A helical surface that mixes charged glutamates and arginines with small alanines and greasy leucines poses a chemical problem: a binder has to fit the nonpolar patches while accommodating the charges beside them. Here that surface belongs to large ribosomal subunit protein uL29 from Actinomycetota, and the binder is a 118-residue nanobody.

Target sequence: MATKVTTTASDLDTASIVERLAEEKDRLFKLRLQNATGTLENTAGLRSARKEIARYETELRAREIEAAEALAQEQEEKA

Starting nanobody: QVQLQESGGGLVQAGGSLRLSCAGSGRSLGSLVTAWFRQAPGKEREFVSSIRAVSKGTVYRDSVKGRFTIARDNAANAVYLQMNSLKPEDTAVYYCAAVDLDTKRAYWGQGTQVTVSS

A model of the two together, with the target as the first chain:
């Protein structure tokens, strides 16, 4: 029996990635505030939030590159 | 699906300025790669400038760098092309295009004429 791991940004549509990115940035901000005030008991959340943000940003950049390539291809087909 | 409508074209003397607008409807342009192309009579359509979806990173054709600026206004759902120091060789129909990051489908506007007289 295979267990599905639903963690890759590539499985999400762009709108969903943008929403999750905003949520993770808000979470990171709140964790940084807690850390700066000495109220953060477990700092693993900081690393986790930064990693998720990086994953989402990497996927969006890849999609932007693919979109630019698709536009160039469509222009060649119309020539 | 997104509909694009360009505006702001017209006749301007060399050295002048003009601001083109590309209004989007149906979807946010903030989730699309938006670009300006132009086509002069008898010539192939050529890339002018683009702006990325999320990061707002910009790319310019070398011949317009320093003179043209692309920007996006998410609240107005519009992309602008500010054209300064215009030259007669900038004369063309300017087209707005947007590309869906998921499907890679491109959407095109109808174009707006820019004419730069010497």
């Amino acid at each position: 029996m295979a267990t599905k791991v639903t963690t890759t940004a590539s499985d999400l549509d762009t709108a969903s990635i943008v929403e999750r990115l905003a949520e993770e940035k808000d979470r990171l901000f709140k964790l940084r505030l807690q850390n700066a005030t000495g109220t953060l008991e477990n700092t693993a959340g900081l690393r986790s939030a930064r990693k998720e943000i990086a994953r989402y940003e990497t996927e969006l950049r890849a999609r932007e590159i693919e979109a630019a390539e698709a536009l160039a291809q469509e222009q060649e087909e119309k020539a | 699906q997104v509909q694009l409508q360009e505006s702001g074209g017209g006749l301007v003397q060399a050295g002048g300025s003009l601001r083109l607008s590309c209004a989007g409807s149906g979807r946010s342009l903030g989730s699309l790669v938006t670009a300006w192309f132009r086509q002069a009579p008898g010539k192939e359509r050529e890339f002018v400038s683009s702006i990325r979806a999320v990061s707002k990173g910009t790319v310019y054709r070398d011949s317009v760098k320093g003179r043209f600026t692309i920007a996006r206004d998410n609240a107005a759902n519009a992309v602008y092309l500010q054209m300064n120091s215009l030259k007669p060789e900038d004369t063309a129909v300017y087209y707005c295009a947007a590309v869906d990051l998921d499907t890679k489908r491109a959407y095109w506007g109808q174009g707006t004429q820019v004419t730069v007289s010497s």

All structures and binding effects here are computed, and none is measured. Numbering is sequential along each chain and follows no antibody scheme. Each mutant is made from, and compared with, the working design, meaning the best nanobody so far.

## Mutant 1: position 101

Substituting L to Y at position 101, in CDR3, weakens predicted binding to the target. Tyrosine is larger and more polar than leucine, but neither this mutant nor the start can be placed reliably on the target, so contacts offer no explanation. L101 stays.

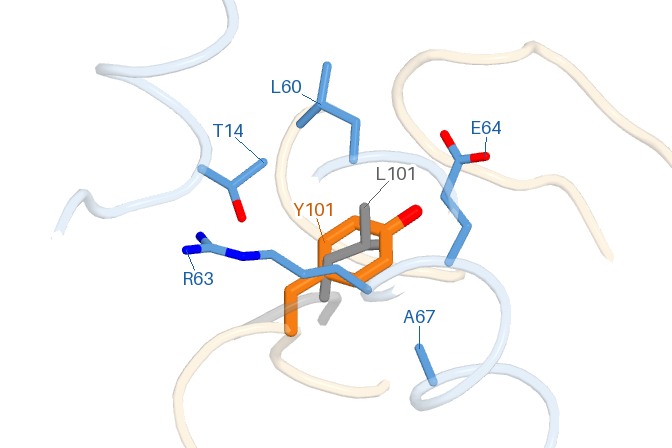
L to Y at position 101, with the old side chain in gray, the new one in orange, and target T14, L60, R63, E64 and A67 in blue. Here and below, any dashes link polar atoms that lie close in one sampled model; the text counts only contacts that most of the models share.

## Mutant 2: position 99

With V to E at position 99, the binder is predicted to grip the target worse. A small nonpolar CDR3 side chain becomes an acid, but the pose remains too uncertain to say what it meets. V99 stays.

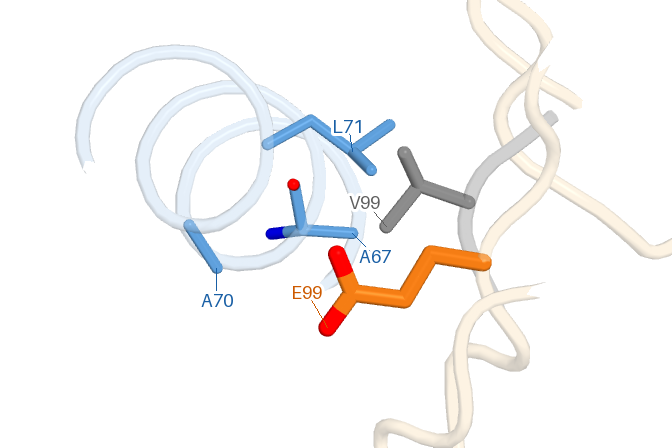
V to E at position 99, with target A67, A70 and L71.

## Mutant 3: positions 52, 97 and 100

Together, R to E at position 52 in CDR2, A to T at position 97 and D to I at position 100, both in CDR3, make a poorer predicted binder. With no dependable pose and no substitution tested alone, the loss cannot be assigned. All three are dropped.

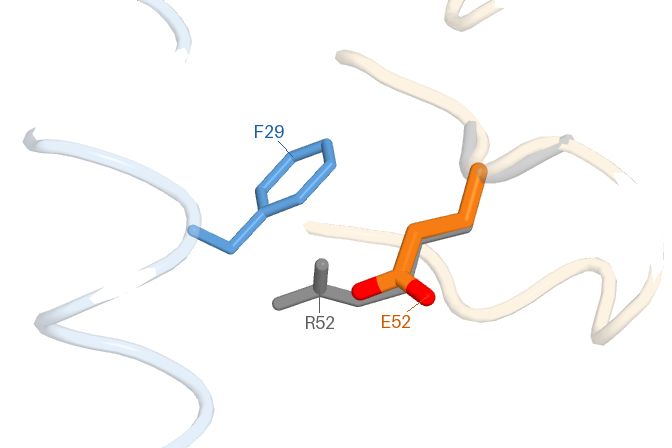
R to E at position 52, with the old binder laid onto the new pose and target F29 drawn.

## Mutant 4: position 54

V to K at position 54 is expected to lower affinity. It puts a long, positive side chain into CDR2, but the binding geometry is still unresolved and the cause is unclear. The start remains the working design.

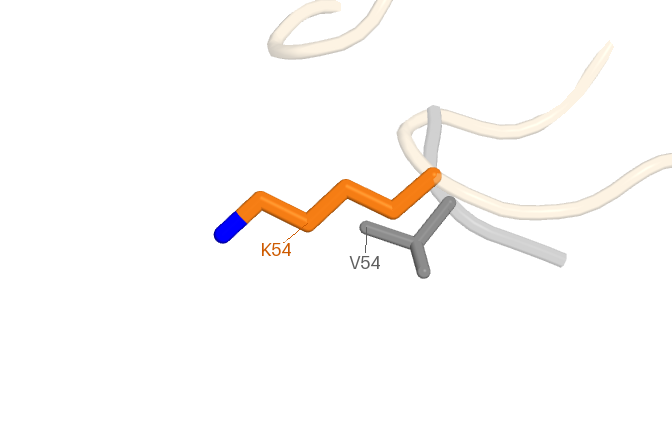
V to K at position 54, with the old binder laid onto the new pose and no target residue close enough to draw.

## Mutant 5: position 31

S to F at position 31 raises computed affinity, and the nanobody now takes a well-defined pose. The new CDR1 ring rests against target T14, A15 and V18. It probably anchors the loop by covering a largely nonpolar patch that serine is too small and polar to fill. F31 is carried forward.

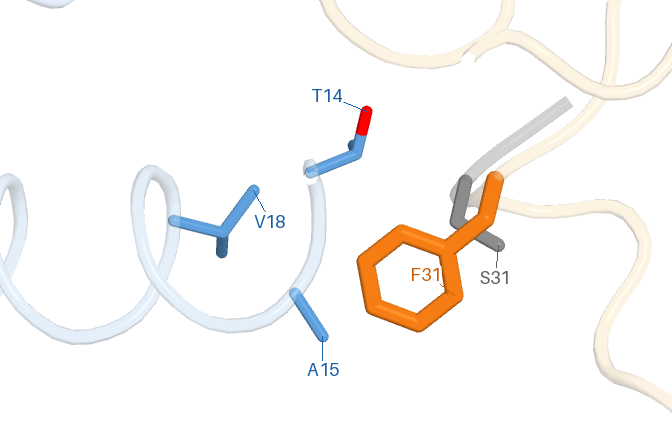
S to F at position 31, with target T14, A15 and V18.

## Mutant 6: position 52

Judged against the working design, R to Y at position 52 confers improved predicted binding. Arginine lies against target E64, while tyrosine keeps that contact and also reaches target A68. A flat ring covering more of the helix seems worth more here than a positive charge near an acid. Y52 is kept.

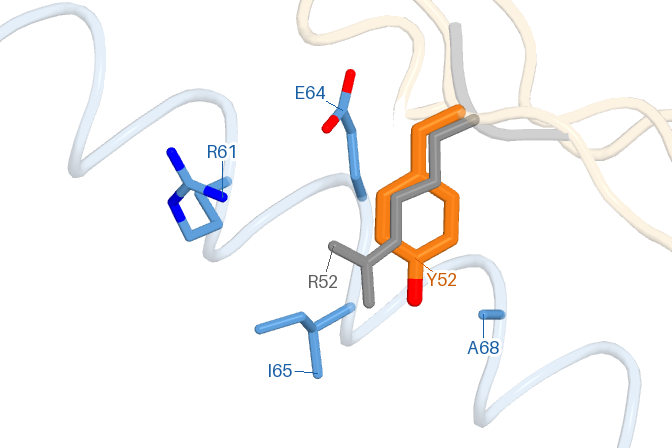
R to Y at position 52, with target R61, E64, I65 and A68.

## Mutant 7: position 101

L to N at position 101 greatly weakens predicted binding. Leucine nestles among target T14, R63 and E64, and with asparagine the model no longer settles on a pose. Arginine and glutamate have nonpolar stems beneath their charged tips, and these plausibly suit leucine better than a short polar amide. L101 stays.

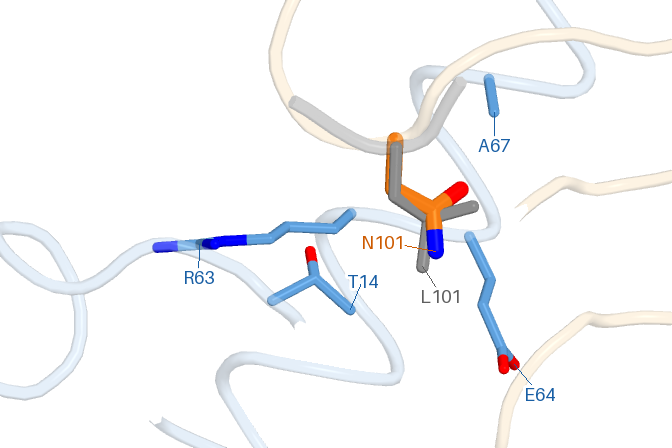
L to N at position 101, with target T14, R63, E64 and A67.

## Mutant 8: position 101

With L to V at position 101, the modelled grip is worse. Valine keeps target T14, R63 and E64 and adds A67. Elsewhere, binder Y52 gains target I65, while binder V33 loses target A67. These exchanges do not clearly explain the decline, though a shorter, beta-branched side chain may fit less snugly. Leucine is retained.

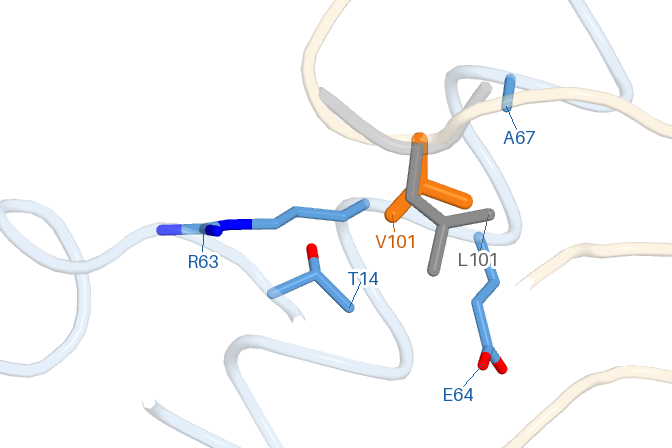
L to V at position 101, with target T14, R63, E64 and A67.

## Mutant 9: position 33

V to K at position 33, in CDR1, gives a roughly equivalent predicted binder. Valine touches target E64 and A67, whereas lysine touches A67 and A68 and forms no salt bridge. Binder A106 gains target E74, and binder R45 no longer sits near the like charge of target K78. However, binder Y52 loses target A68, and binder S55 loses its backbone hydrogen bond to target E64. The gains and losses may cancel, and V33 stays.

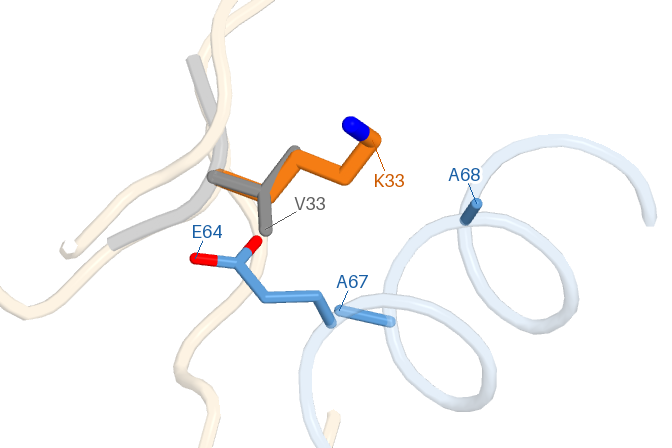
V to K at position 33, with target E64, A67 and A68.

## Mutant 10: positions 31, 54 and 99

F to W at position 31, V to I at position 54 and V to A at position 99 are together expected to raise affinity. Tryptophan lays a larger ring over the same target T14, A15 and V18. Isoleucine trades packing against target L60 for V18 and E64, keeping the backbone hydrogen bond to E64. Alanine, like valine, meets target A67 and L71.

Binder V33 also gains target A68, while binder W108 loses target L71. The overall fit may be closer, but no single substitution can take the credit. All three enter the working design.

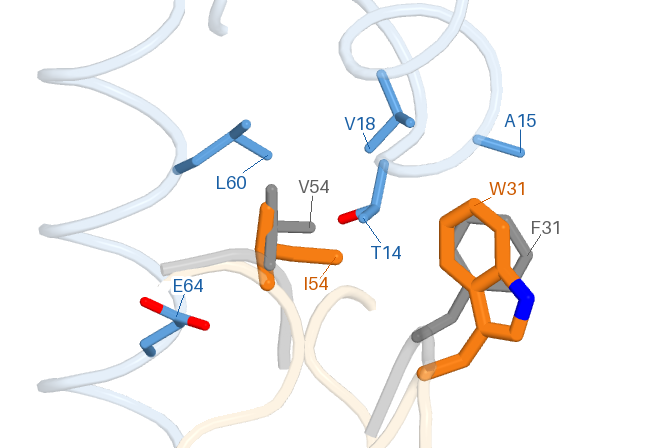
F to W at position 31 and V to I at position 54, with target T14, A15, V18, L60 and E64.

## Mutant 11: position 54

I to N at position 54 weakens computed binding. The backbone hydrogen bond to target E64 survives, but packing shifts from target V18 and E64 to L60, and binder A53 picks up target E64. Placing a polar amide in these partly greasy surroundings probably costs hydration without repaying it. I54 stays.

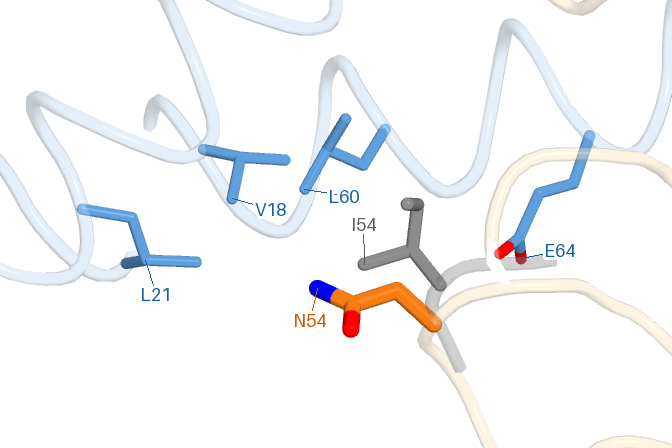
I to N at position 54, with target V18, L21, L60 and E64.

## Mutant 12: position 99

With A to P at position 99, the predicted grip is far worse. Proline keeps target A67 but loses L71. The damage spreads: binder W31 loses target A15, binder V33 loses target A67, and binder W108 loses a hydrogen bond to target E74, although binder I54 gains target R61. Proline restricts the backbone and lacks an amide hydrogen, so it may distort CDR3 and shift the whole interface. A99 stays.

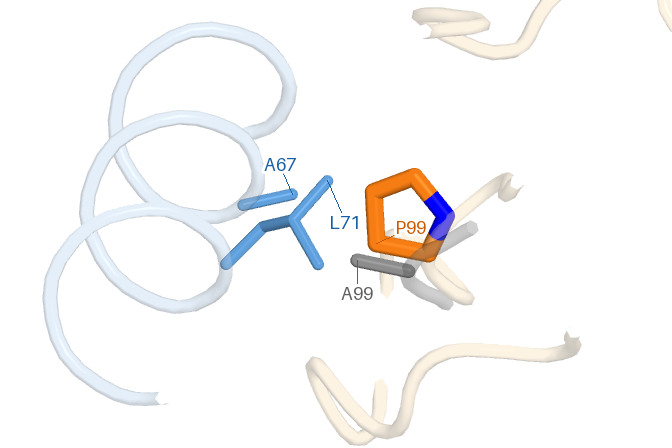
A to P at position 99, with target A67 and L71.

## Mutant 13: position 33

Relative to the working design, V to H at position 33 makes a far better predicted binder. Valine contacts target E64, A67 and A68, and histidine contacts only the alanines. Binder L101 gains target A67, while binder A53 loses a backbone hydrogen bond to target E64.

The contacts alone do not explain so large a gain. Lysine reaches the same alanines in an earlier background without benefit, so the flat ring may be what suits this low-lying stretch of helix. H33 is carried forward.

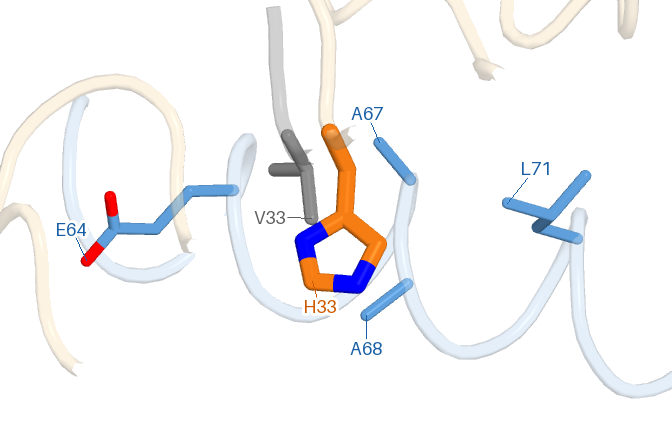
V to H at position 33, with target E64, A67, A68 and L71.

## Mutant 14: position 101

L to E at position 101 is expected to lower affinity sharply. Glutamate keeps leucine's contacts with target R63, E64 and A67, but brings its negative charge close to E64. Binder I54 also trades target L60 for T14. Repulsion and the cost of partly burying a charge probably outweigh any attraction to target R63. L101 stays.

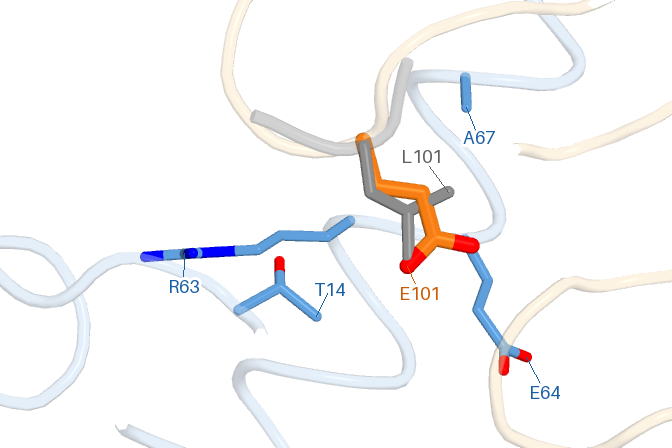
L to E at position 101, with target T14, R63, E64 and A67.

## Mutant 15: position 99

A to D at position 99 lowers modelled affinity. Aspartate still meets target A67 and L71, but it puts a charge against that nonpolar pair and near the like charge of target E74. Both effects are likely costs, consistent with the earlier result for glutamate here. Alanine is retained.

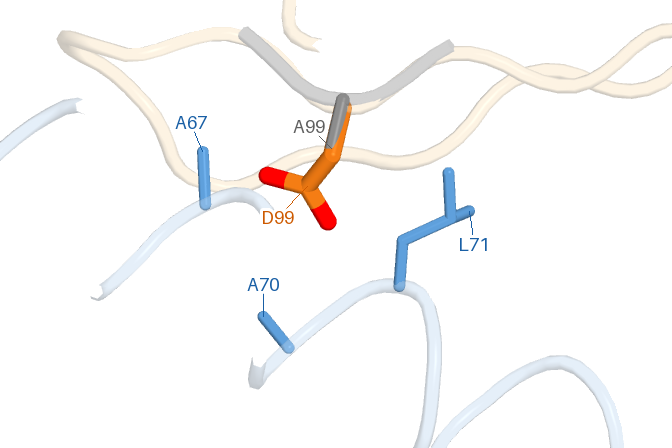
A to D at position 99, with target A67, A70 and L71.

## Mutant 16: position 101

Judged against the current working design, L to N at position 101 confers greatly diminished predicted binding. Leucine sits firmly against target R63, E64 and A67, whereas asparagine only grazes these and T14. Binder I54 gains packing against target T14 and E64 and loses L60. The improvements made since mutant 7 apparently cannot replace leucine's nonpolar bulk, and L101 stays.

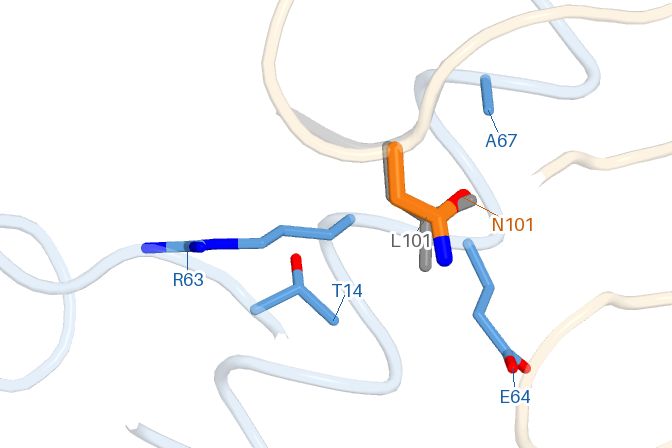
L to N at position 101, with target T14, R63, E64 and A67.

## What the predictions favor

The best design overall is mutant 13, which differs from the start by W31, H33, Y52, I54 and A99. It is predicted to bind far better than the start, with a confidently modelled interface.

Final sequence: QVQLQESGGGLVQAGGSLRLSCAGSGRSLGWLHTAWFRQAPGKEREFVSSIYAISKGTVYRDSVKGRFTIARDNAANAVYLQMNSLKPEDTAVYYCAAADLDTKRAYWGQGTQVTVSS

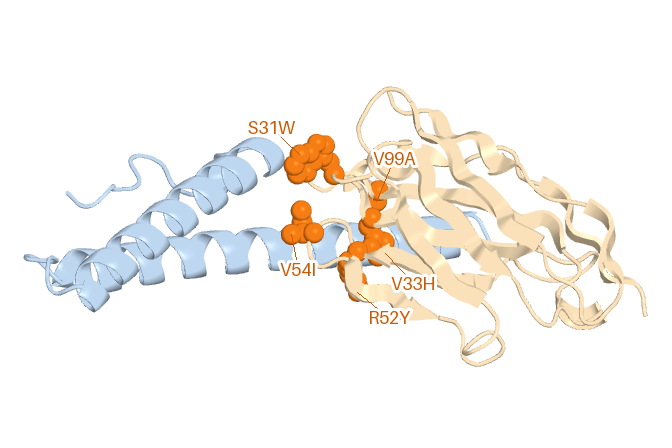
The final complex, with the target in pale blue, the binder in pale orange, and side chains that differ from the start as orange spheres.

The predictions favor rings over the target's small, mostly nonpolar side chains: phenylalanine or tryptophan at binder position 31 for target T14, A15 and V18, histidine at 33 for target A67 and A68, and tyrosine at 52 for target E64 and A68. They favor leucine at 101, against target R63, E64 and A67, over every replacement tried. Nonpolar side chains also suit binder positions 54 and 99, although isoleucine and alanine arrive there only as part of a combined change.

Polar contacts surround this core in the model. Binder S55 and the backbone of I54 hydrogen-bond to target E64. Binder D102 hydrogen-bonds to target T14 and forms a salt bridge with target R63, and binder K104 pairs with target E66. The binder's framework contributes too, with F37 against target L71 and Q75, and binder R45 and W108 also meeting that glutamine. Apart from 54, these positions are untested by substitution.

The predictions disfavor acids at binder positions 99 and 101, near target E74 and E64, along with asparagine at 54 or 101, a shortened side chain at 101, and proline at 99. Despite the site's many glutamates, neither added lysine improves predicted binding, so the gains appear to come mainly from shape and packing.